User: The target is a DNA polymerase ligase (LigD)-like protein from Pseudokineococcus.

Target sequence: MRPSFVLHDHRRPTHHLDLRLEEDGVLRSWALPRGLPGRAGDRRLAVAVPDHDLDHLAYEDDDKSVADTGWWEEHSRDERRLVLTLHGRGAPRRYALVRTSRDWLLLLTTQQP

Starting antibody Fv, numbered sequentially along each chain (H: heavy, L: light; target residues unprefixed): VH: QVQLVQSGAEVKKPGSSVKVSCKASGGTLSNNFFSWVRQAPGQGLEWMGWIIPMSGTANYAQKFQGRVIITADESSNTAYMELNSLKSEDTAVYYCAKLIQVKGPDGKRYSTLALAIWGQGTMVTVSS VL: DIVLTQTPLSLPVSLGDQASISCRSSQSLLSIKGNNYLHWYLQKPGQSPKLLIYKASNRLSGVPDRFSGSGSGTDFTLKISRVEAEDLGVYFCSQTIQFRPVTFGAGTKLELK

Computed backbone of the complex, before any changes:
């Protein structure tokens, strides 16, 4: 099965990205104030936000547009770490979402598909 | 208004393949699925799959897995459905359809996750 | 897969009658955010299906107010208060709470007595 993802470009309150992963009939969501990591070693804040309904998969308005969308796959998960690949516009990219004491970090993994 | 225009009717022999195109044009297009739905003569609607043109991500109904290939060209807003190893039971009208955001009475846009825009249909007849 | 059962399969009417069409789902179509992902389509003879009602009760722009949708969870109803000749055709319900696959009811043919 190929669960969907959407990456929203969101311009309010300040410019940021929102990553949304379809899981269990909802969109698990993180705000990414500094966007996606561009290379291994980059660590980007991911702020968990409330789940969104499925109707957000293609949602756009004057302040929010779809920057990327496609499907995602899980490689491993525990209580503090989710390793996943996003299959979007370009080449697939593998990330780790790692929980810290307060929030999450989004990292680009060294090994890429 | 967004319009979906499909390629013309086809007559095919069993064992062959068909490729139907669907071009979206006009209006404000959103980045969402192209879906393919077929309807055999006198019968109901059967979802075949969808594609997200931005990523080329396709999902297929289990019944068609291995026989159907759905592709898209994002730059031309065109989706394609190829059905292989045709049988007489594949005789049907093939529709493409898209989700759109609809404007509600409050002026806000809502995704419906419903197939709001349908192509005119493409009759595919499979006979010897 | 979510099965949608429509009743009746054929509904003979006279013009001006009230018509009522039922759609029952094998699983709840109500999202955790309170949306019912059940939609109604009309297919007139020789035409493509047309969306009438989205998310159980919302009329698409241009759909006459004689059409109304109701219900929640597993039981849904489409009502036509006064049937007109242009309303004849086959009505389908469809669900998108699970959109892999999207599923449809078998259809209800609204026809003259």
């Amino acid at each position: 099965m190929r669960p969907s993802f959407v990456l929203h470009d969101h311009r309010r309150p300040t410019h940021h990205l929102d990553l949304r992963l379809e899981e269990d009939g909802v969109l698990r969501s993180w705000a990414l104030p500094r966007g996606l990591p561009g290379r291994a070693g980059d660590r980007r804040l991911a702020v968990a936000v409330p789940d969104h309904d499925l109707d957000h998969l293609a949602y756009e308005d004057d302040d929010k547009s779809v920057a990327d969308t496609g499907w995602w796959e899980e490689h491993s998960r525990d209580e503090r770490r989710l390793v996943l690949t996003l299959h979007g516009r370009g080449a697939p990219r593998r990330y780790a979402l790692v929980r810290t004491s307060r929030d999450w970090l989004l990292l680009l993994t060294t090994q890429q598909p | 208004q967004v319009q979906l225009v499909q390629s013309g009717a086809e007559v095919k022999k069993p064992g062959s393949s068909v490729k139907v195109s669907c071009k979206a044009s006009g209006g404000t297009l959103s980045n969402n699925f192209f879906s393919w739905v077929r309807q055999a003569p006198g019968q109901g609607l059967e979802w075949m799959g969808w594609i997200i043109p931005m990523s080329g991500t396709a999902n297929y109904a289990q019944k068609f897995q291995g026989r159907v290939i759905i592709t898209a060209d994002e730059s031309s807003n065109t989706a394609y459905m190829e059905l292989n190893s045709l049988k007489s039971e594949d005789t049907a009208v093939y529709y493409c359809a898209k989700l759109i955001q609809v404007k509600g009475p409050d002026g806000k846009r809502y995704s419906t996750l419903a197939l709001a825009i349908w192509g005119q249909g493409t009759m595919v007849t499979v006979s010897s | 897969d979510i099965v949608l059962t429509q009743t009746p399969l054929s509904l003979p009417v006279s013009l001006g009658d009230q018509a009522s069409i039922s759609c029952r789902s094998s699983q709840s179509l109500l999202s955790i955010k309170g949306n019912n992902y059940l939609h109604w389509y009309l297919q007139k003879p020789g035409q493509s299906p047309k969306l009438l009602i989205y998310k159980a009760s919302n009329r698409l722009s241009g759909v006459p107010d004689r059409f109304s949708g109701s219900g929640s969870g597993t039981d849904f109803t489409l009502k036509i208060s006064r049937v007109e000749a242009e309303d004849l055709g086959v009505y389908f319900c469809s669900q998108t709470i699970q959109f892999r696959p999207v599923t449809f009811g078998a259809g209800t043919k609204l026809e003259l007595k």

All structures and outcomes here are computed predictions, not measurements.

What do H:Thr57Gly and L:Tyr37Asn do?

Model: The pair is predicted to be harmless but no improvement, so the start remains the working design. H:Gly57 barely reaches Trp71, and L:Asn37 loses the tyrosine's hydrogen bonds to Asp53 and Asp55. The contacts don't explain why these losses cost so little.

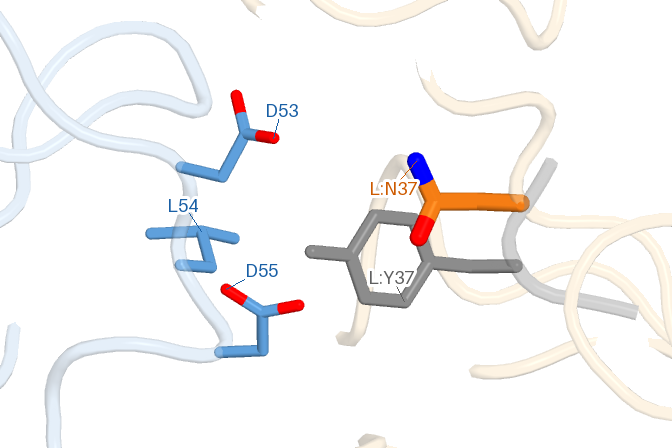
L:Tyr37Asn beside Asp53 and Asp55, with the old side chain gray, the new one orange and target residues blue. Throughout, dashed lines are the polar contacts of just the one model drawn; the text follows the consensus of the predictions, so the two can differ.

User: And H:Ser55Thr with L:Lys33Val?

Model: This variant is expected to be a much weaker binder. In CDR-H2, threonine loses serine's hydrogen bond to the Thr69 backbone, and neighboring contacts fade, perhaps from crowding. In CDR-L1, valine cannot make lysine's bond to the Asp51 backbone.

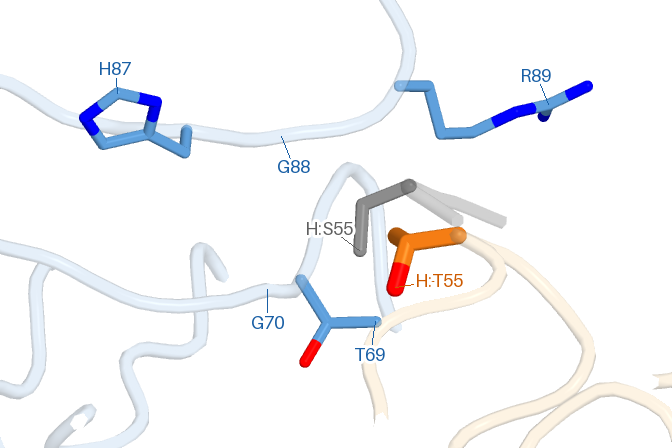
H:Ser55Thr near Thr69, Gly70 and Gly88.

User: What about H:Asn32Leu and L:Phe99Tyr?

Model: They are predicted to be helpful and enter the working design. In CDR-L3, tyrosine keeps the ring against Leu54 and Leu57 while adding hydrogen bonds to Ser4 and Glu22. H:Leu32 only grazes Ala58, as asparagine does, but either substitution could be responsible.

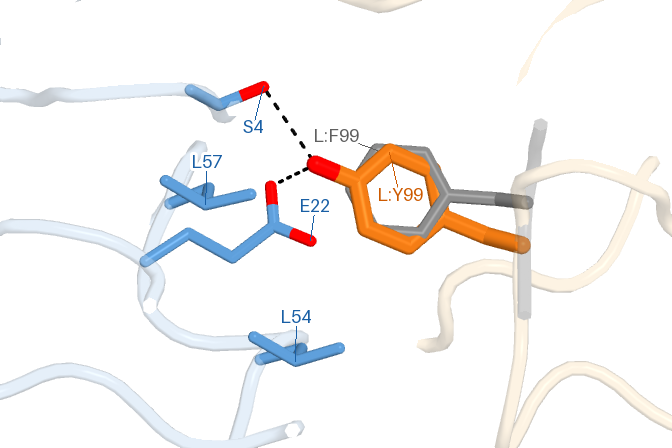
L:Phe99Tyr among Ser4, Glu22, Leu54 and Leu57.

User: H:Phe33Asp with L:Ser31Leu?

Model: These are predicted to be severely damaging, with no reliable placement on the target. A charge replaces the CDR-H1 ring lying against Leu57, and leucine cannot make serine's hydrogen bond to Asp53.

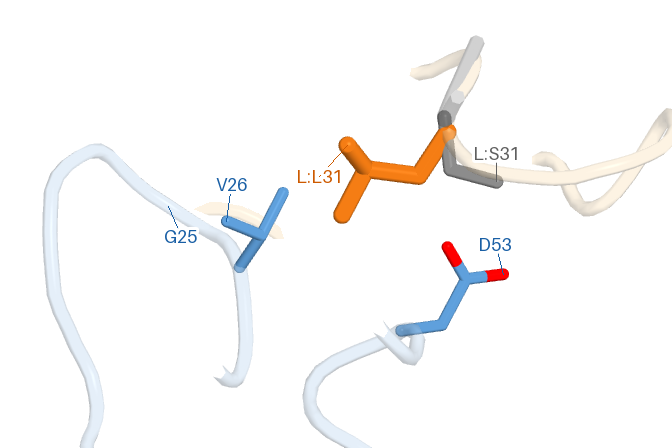
L:Ser31Leu near Val26 and Asp53, laid onto the earlier design's pose.

User: How do H:Asn31His and H:Gln101Phe fare?

Model: The variant is inferior by the score. Position H:31 stays peripheral. In CDR-H3, phenylalanine trades glutamine's hydrogen bond to the Glu60 backbone for contact with Ala58, possibly a poor exchange.

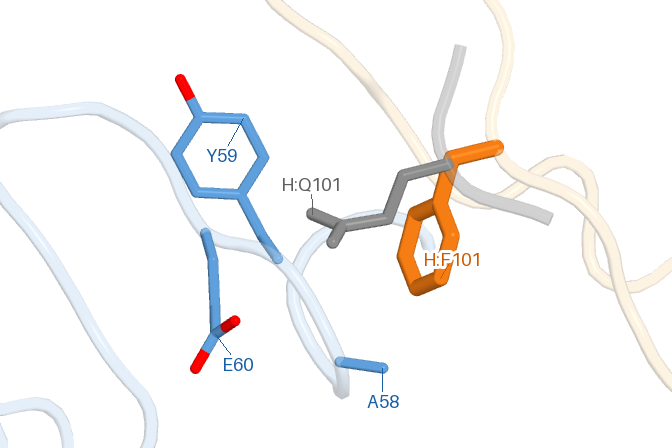
H:Gln101Phe beside Ala58 and Glu60.

User: H:Phe33Val and H:Met54Asn?

Model: The pair is predicted to be very harmful, and the docking becomes uncertain. Valine shrinks the side chain against Leu57, and short, polar asparagine probably cannot replace a methionine spanning Val66, Asp68, Thr69 and Arg89.

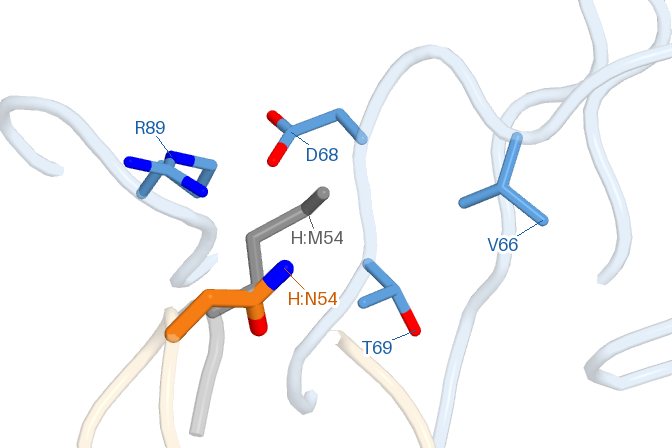
H:Met54Asn near Val66, Asp68, Thr69 and Arg89.

User: What happens with H:Arg109Lys and L:Arg100Pro?

Model: A weaker binder is expected. Position H:109 stays marginal, while proline removes L:Arg100's salt bridge to Glu22. New heavy-chain hydrogen bonds to Arg2 apparently fail to compensate.

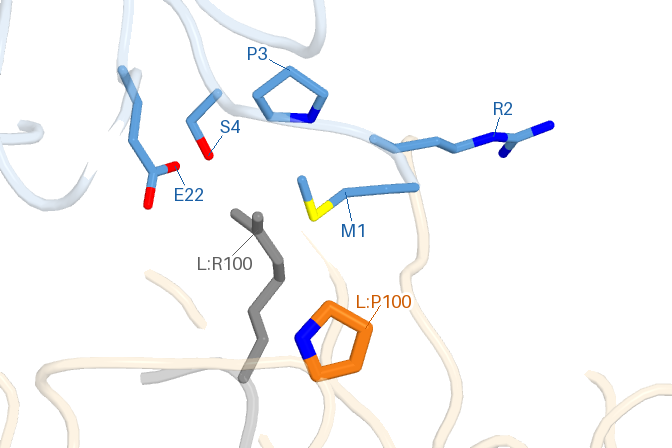
L:Arg100Pro near Met1 and Glu22.

User: H:Thr57Asp plus H:Ser111His?

Model: By the score, this is inferior. Aspartate gains a salt bridge to Arg2, and histidine bonds to the Ala58 backbone where serine makes little contact. L:Tyr99 loses Leu57, however, so the gains may disturb the fit elsewhere.

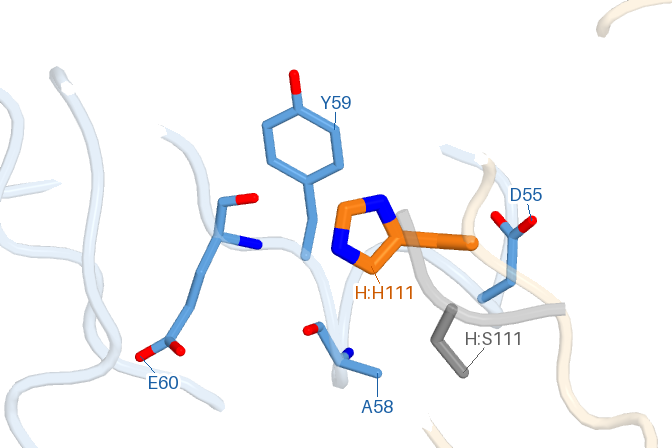
H:Ser111His beside Ala58 and Tyr59.

User: And H:Tyr110Phe with L:Lys33Asn?

Model: This pair is predicted to be advantageous and is carried forward. Phenylalanine settles against Tyr59, which the tyrosine only brushes. Asparagine exchanges lysine's bond to the Asp51 backbone for one to Asp53. CDR-H3 also gains hydrogen bonds, from the H:Ser111 backbone to Glu60 and from H:Thr112 to Asp55, plausibly outweighing L:Lys55's lost salt bridge to Asp55.

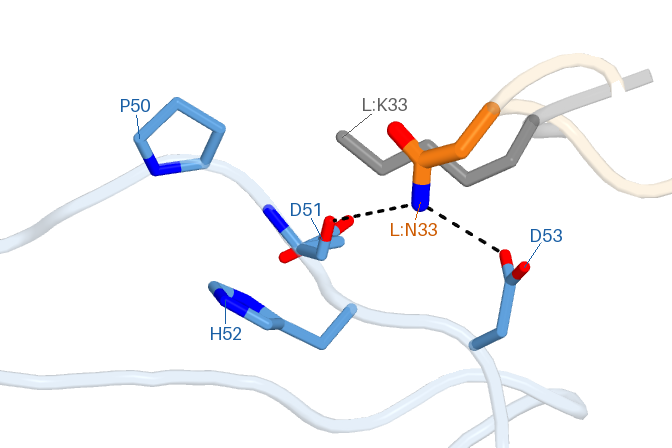
L:Lys33Asn beside Asp51 and Asp53.

User: What of L:Tyr99Ile and L:Arg100Leu?

Model: Expect a far weaker binder from the prediction. Isoleucine loses the ring's packing against Leu54 and Leu57 and its hydrogen bonds, while leucine cannot pair with Glu22. CDR-L3 is left with little hold.

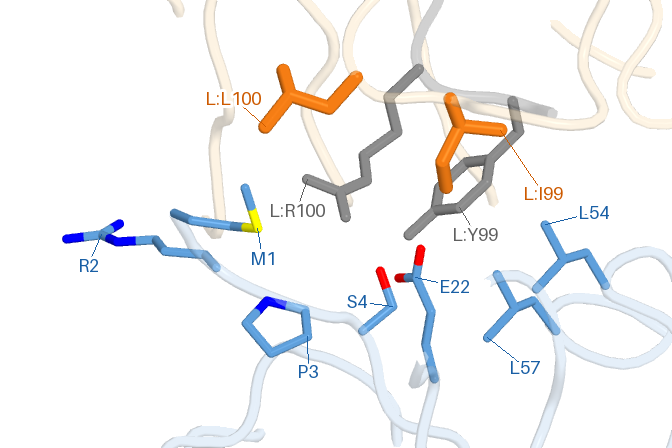
L:Tyr99Ile and L:Arg100Leu near Glu22, Leu54 and Leu57.

User: H:Arg109Ala with L:Tyr37His?

Model: These are predicted to be harmful. H:Ala109 gains a backbone bond to Tyr59, and histidine keeps the bond to Asp53 but no longer rests on Asp55. The hydrogen bonds of H:Ser111 and H:Thr112 disappear, suggesting that CDR-H3 sits less well.

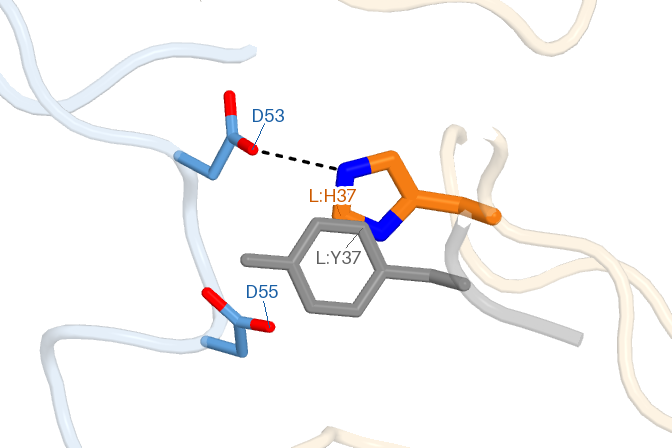
L:Tyr37His beside Asp53 and Asp55.

User: H:Ser55Thr paired with H:Leu113Ile?

Model: The variant is markedly inferior by the score. Threonine again loses the bond to Thr69. Isoleucine gives up leucine's packing on Asp55 and Ala58 and its backbone bond to Asp55; branching close to the backbone may fit poorly here.

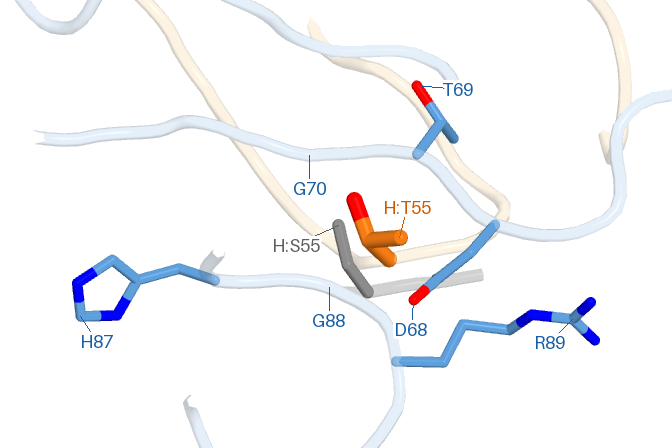
H:Ser55Thr near Thr69, Gly88 and Arg89.

User: What about H:Ser55Pro and H:Ser111Met?

Model: Together they are predicted to be highly damaging. Proline loses the Thr69 bond, and neighboring H:Met54 lets go of Asp68, Thr69 and Arg89, as though the loop were distorted. H:Met111 touches Ala58, but the backbone bond to Glu60 is gone.

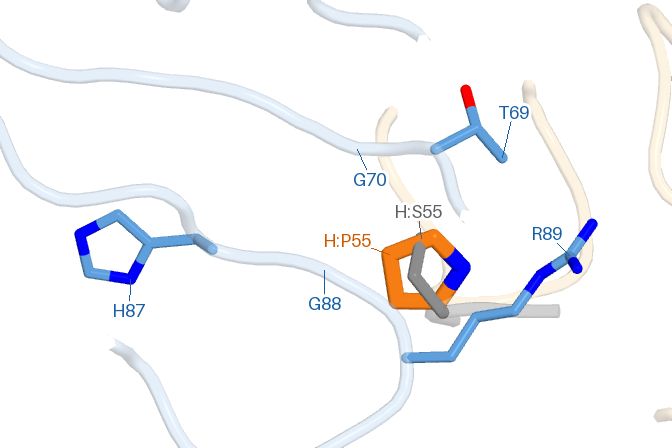
H:Ser55Pro near Thr69, Gly70 and Gly88.

User: H:Ser55Gly and H:Leu113Phe?

Model: This is expected to be a weaker binder. Glycine scarcely reaches Thr69 or Gly88. Phenylalanine lies against Leu54 and Asp55 but loses leucine's backbone bond and its contact with Ala58.

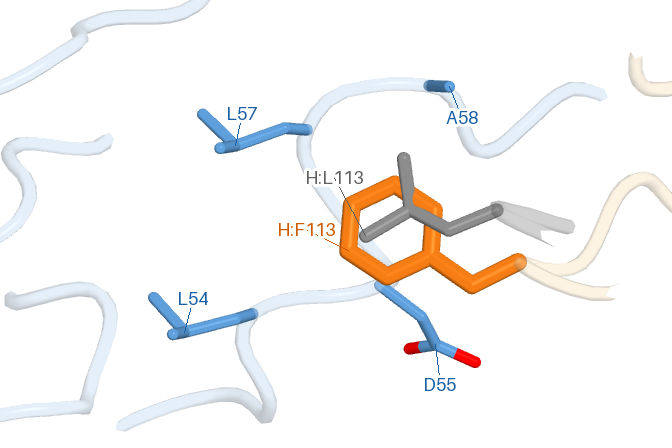
H:Leu113Phe among Leu54, Asp55 and Ala58.

User: How about H:Ser55Asp with L:Arg100Phe?

Model: The prediction is that they do great harm, leaving no trustworthy binding position. Aspartate brings a charge to the backbone around Thr69 and Gly88, and phenylalanine cannot form the salt bridge to Glu22.

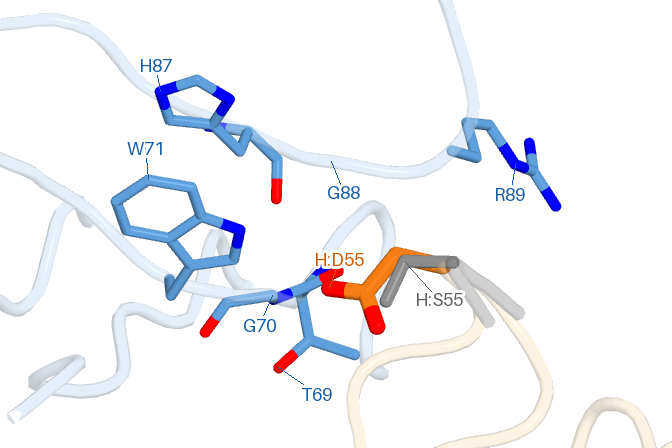
H:Ser55Asp near Thr69 and Gly88, laid onto the earlier design's pose.

User: H:Ser55Glu and H:Leu99Glu?

Model: A much weaker binder is expected, again without dependable docking. Glutamate may be too large for serine's place. H:Leu99 only skims Ala58, but a charge there could unsettle CDR-H3 or repel this acidic surface.

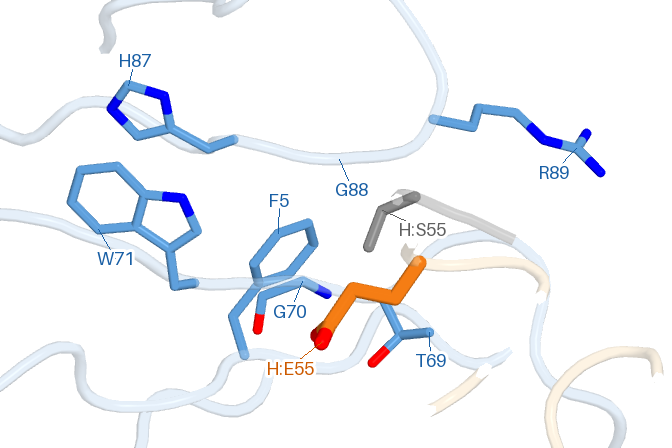
H:Ser55Glu near Thr69 and Gly88, laid onto the earlier design's pose.

User: And L:Ser31Gly with L:Tyr99Phe?

Model: This variant is superior by the score and becomes the working design. Glycine gives up serine's bond to Asp53, but the backbones of L:Ile32 and L:Asn33 now bond to that residue, perhaps because the loop can bend closer. Phenylalanine loses the bonds to Ser4 and Glu22 yet stays against Leu54 and Leu57, suggesting that the ring matters more than the hydroxyl.

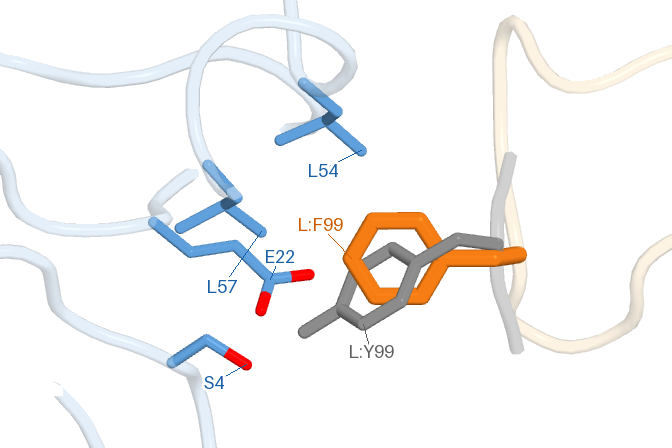
L:Tyr99Phe among Ser4, Glu22, Leu54 and Leu57.

User: Which design is best overall, and what does this target want?

Model: The best carries H:Asn32Leu, H:Tyr110Phe, L:Ser31Gly and L:Lys33Asn, with L:Phe99 restored. It is expected to be a far stronger binder than the start, with a confidently modelled interface.

Its sequence: VH: QVQLVQSGAEVKKPGSSVKVSCKASGGTLSNLFFSWVRQAPGQGLEWMGWIIPMSGTANYAQKFQGRVIITADESSNTAYMELNSLKSEDTAVYYCAKLIQVKGPDGKRFSTLALAIWGQGTMVTVSS VL: DIVLTQTPLSLPVSLGDQASISCRSSQSLLGINGNNYLHWYLQKPGQSPKLLIYKASNRLSGVPDRFSGSGSGTDFTLKISRVEAEDLGVYFCSQTIQFRPVTFGAGTKLELK

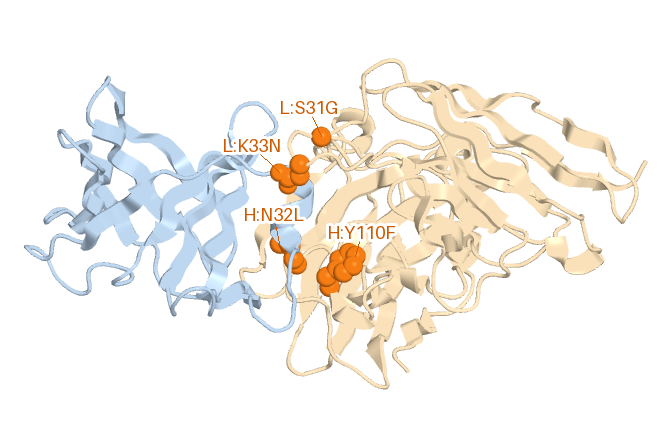
The final complex, with the target pale blue, the binder pale orange and side chains that differ from the start as orange spheres.

Substitutions come in pairs, so individual roles are inferred. The predictions favor nonpolar side chains around the target's Leu54 to Tyr59: rings at H:33 and L:99 against Leu57, H:Leu32 against Ala58, H:Phe110 against Tyr59, and H:Leu113 against Asp55.

They also favor partners for the acidic residues. Asp53 takes hydrogen bonds from L:Tyr37 and the CDR-L1 backbone, with glycine at L:31 and asparagine at L:33. Asp55 pairs with H:Thr112 and L:Lys55, Glu22 with L:Arg100, and the Glu60 backbone with small H:Ser111. In CDR-H2, the preference is for long H:Met54 across Val66 to Arg89 and compact H:Ser55 against Gly88.

They argue against replacing H:Ser55, H:Leu113 or L:Arg100, removing the rings at H:33 or L:99, enlarging H:111, and adding acidic side chains near this already acidic surface.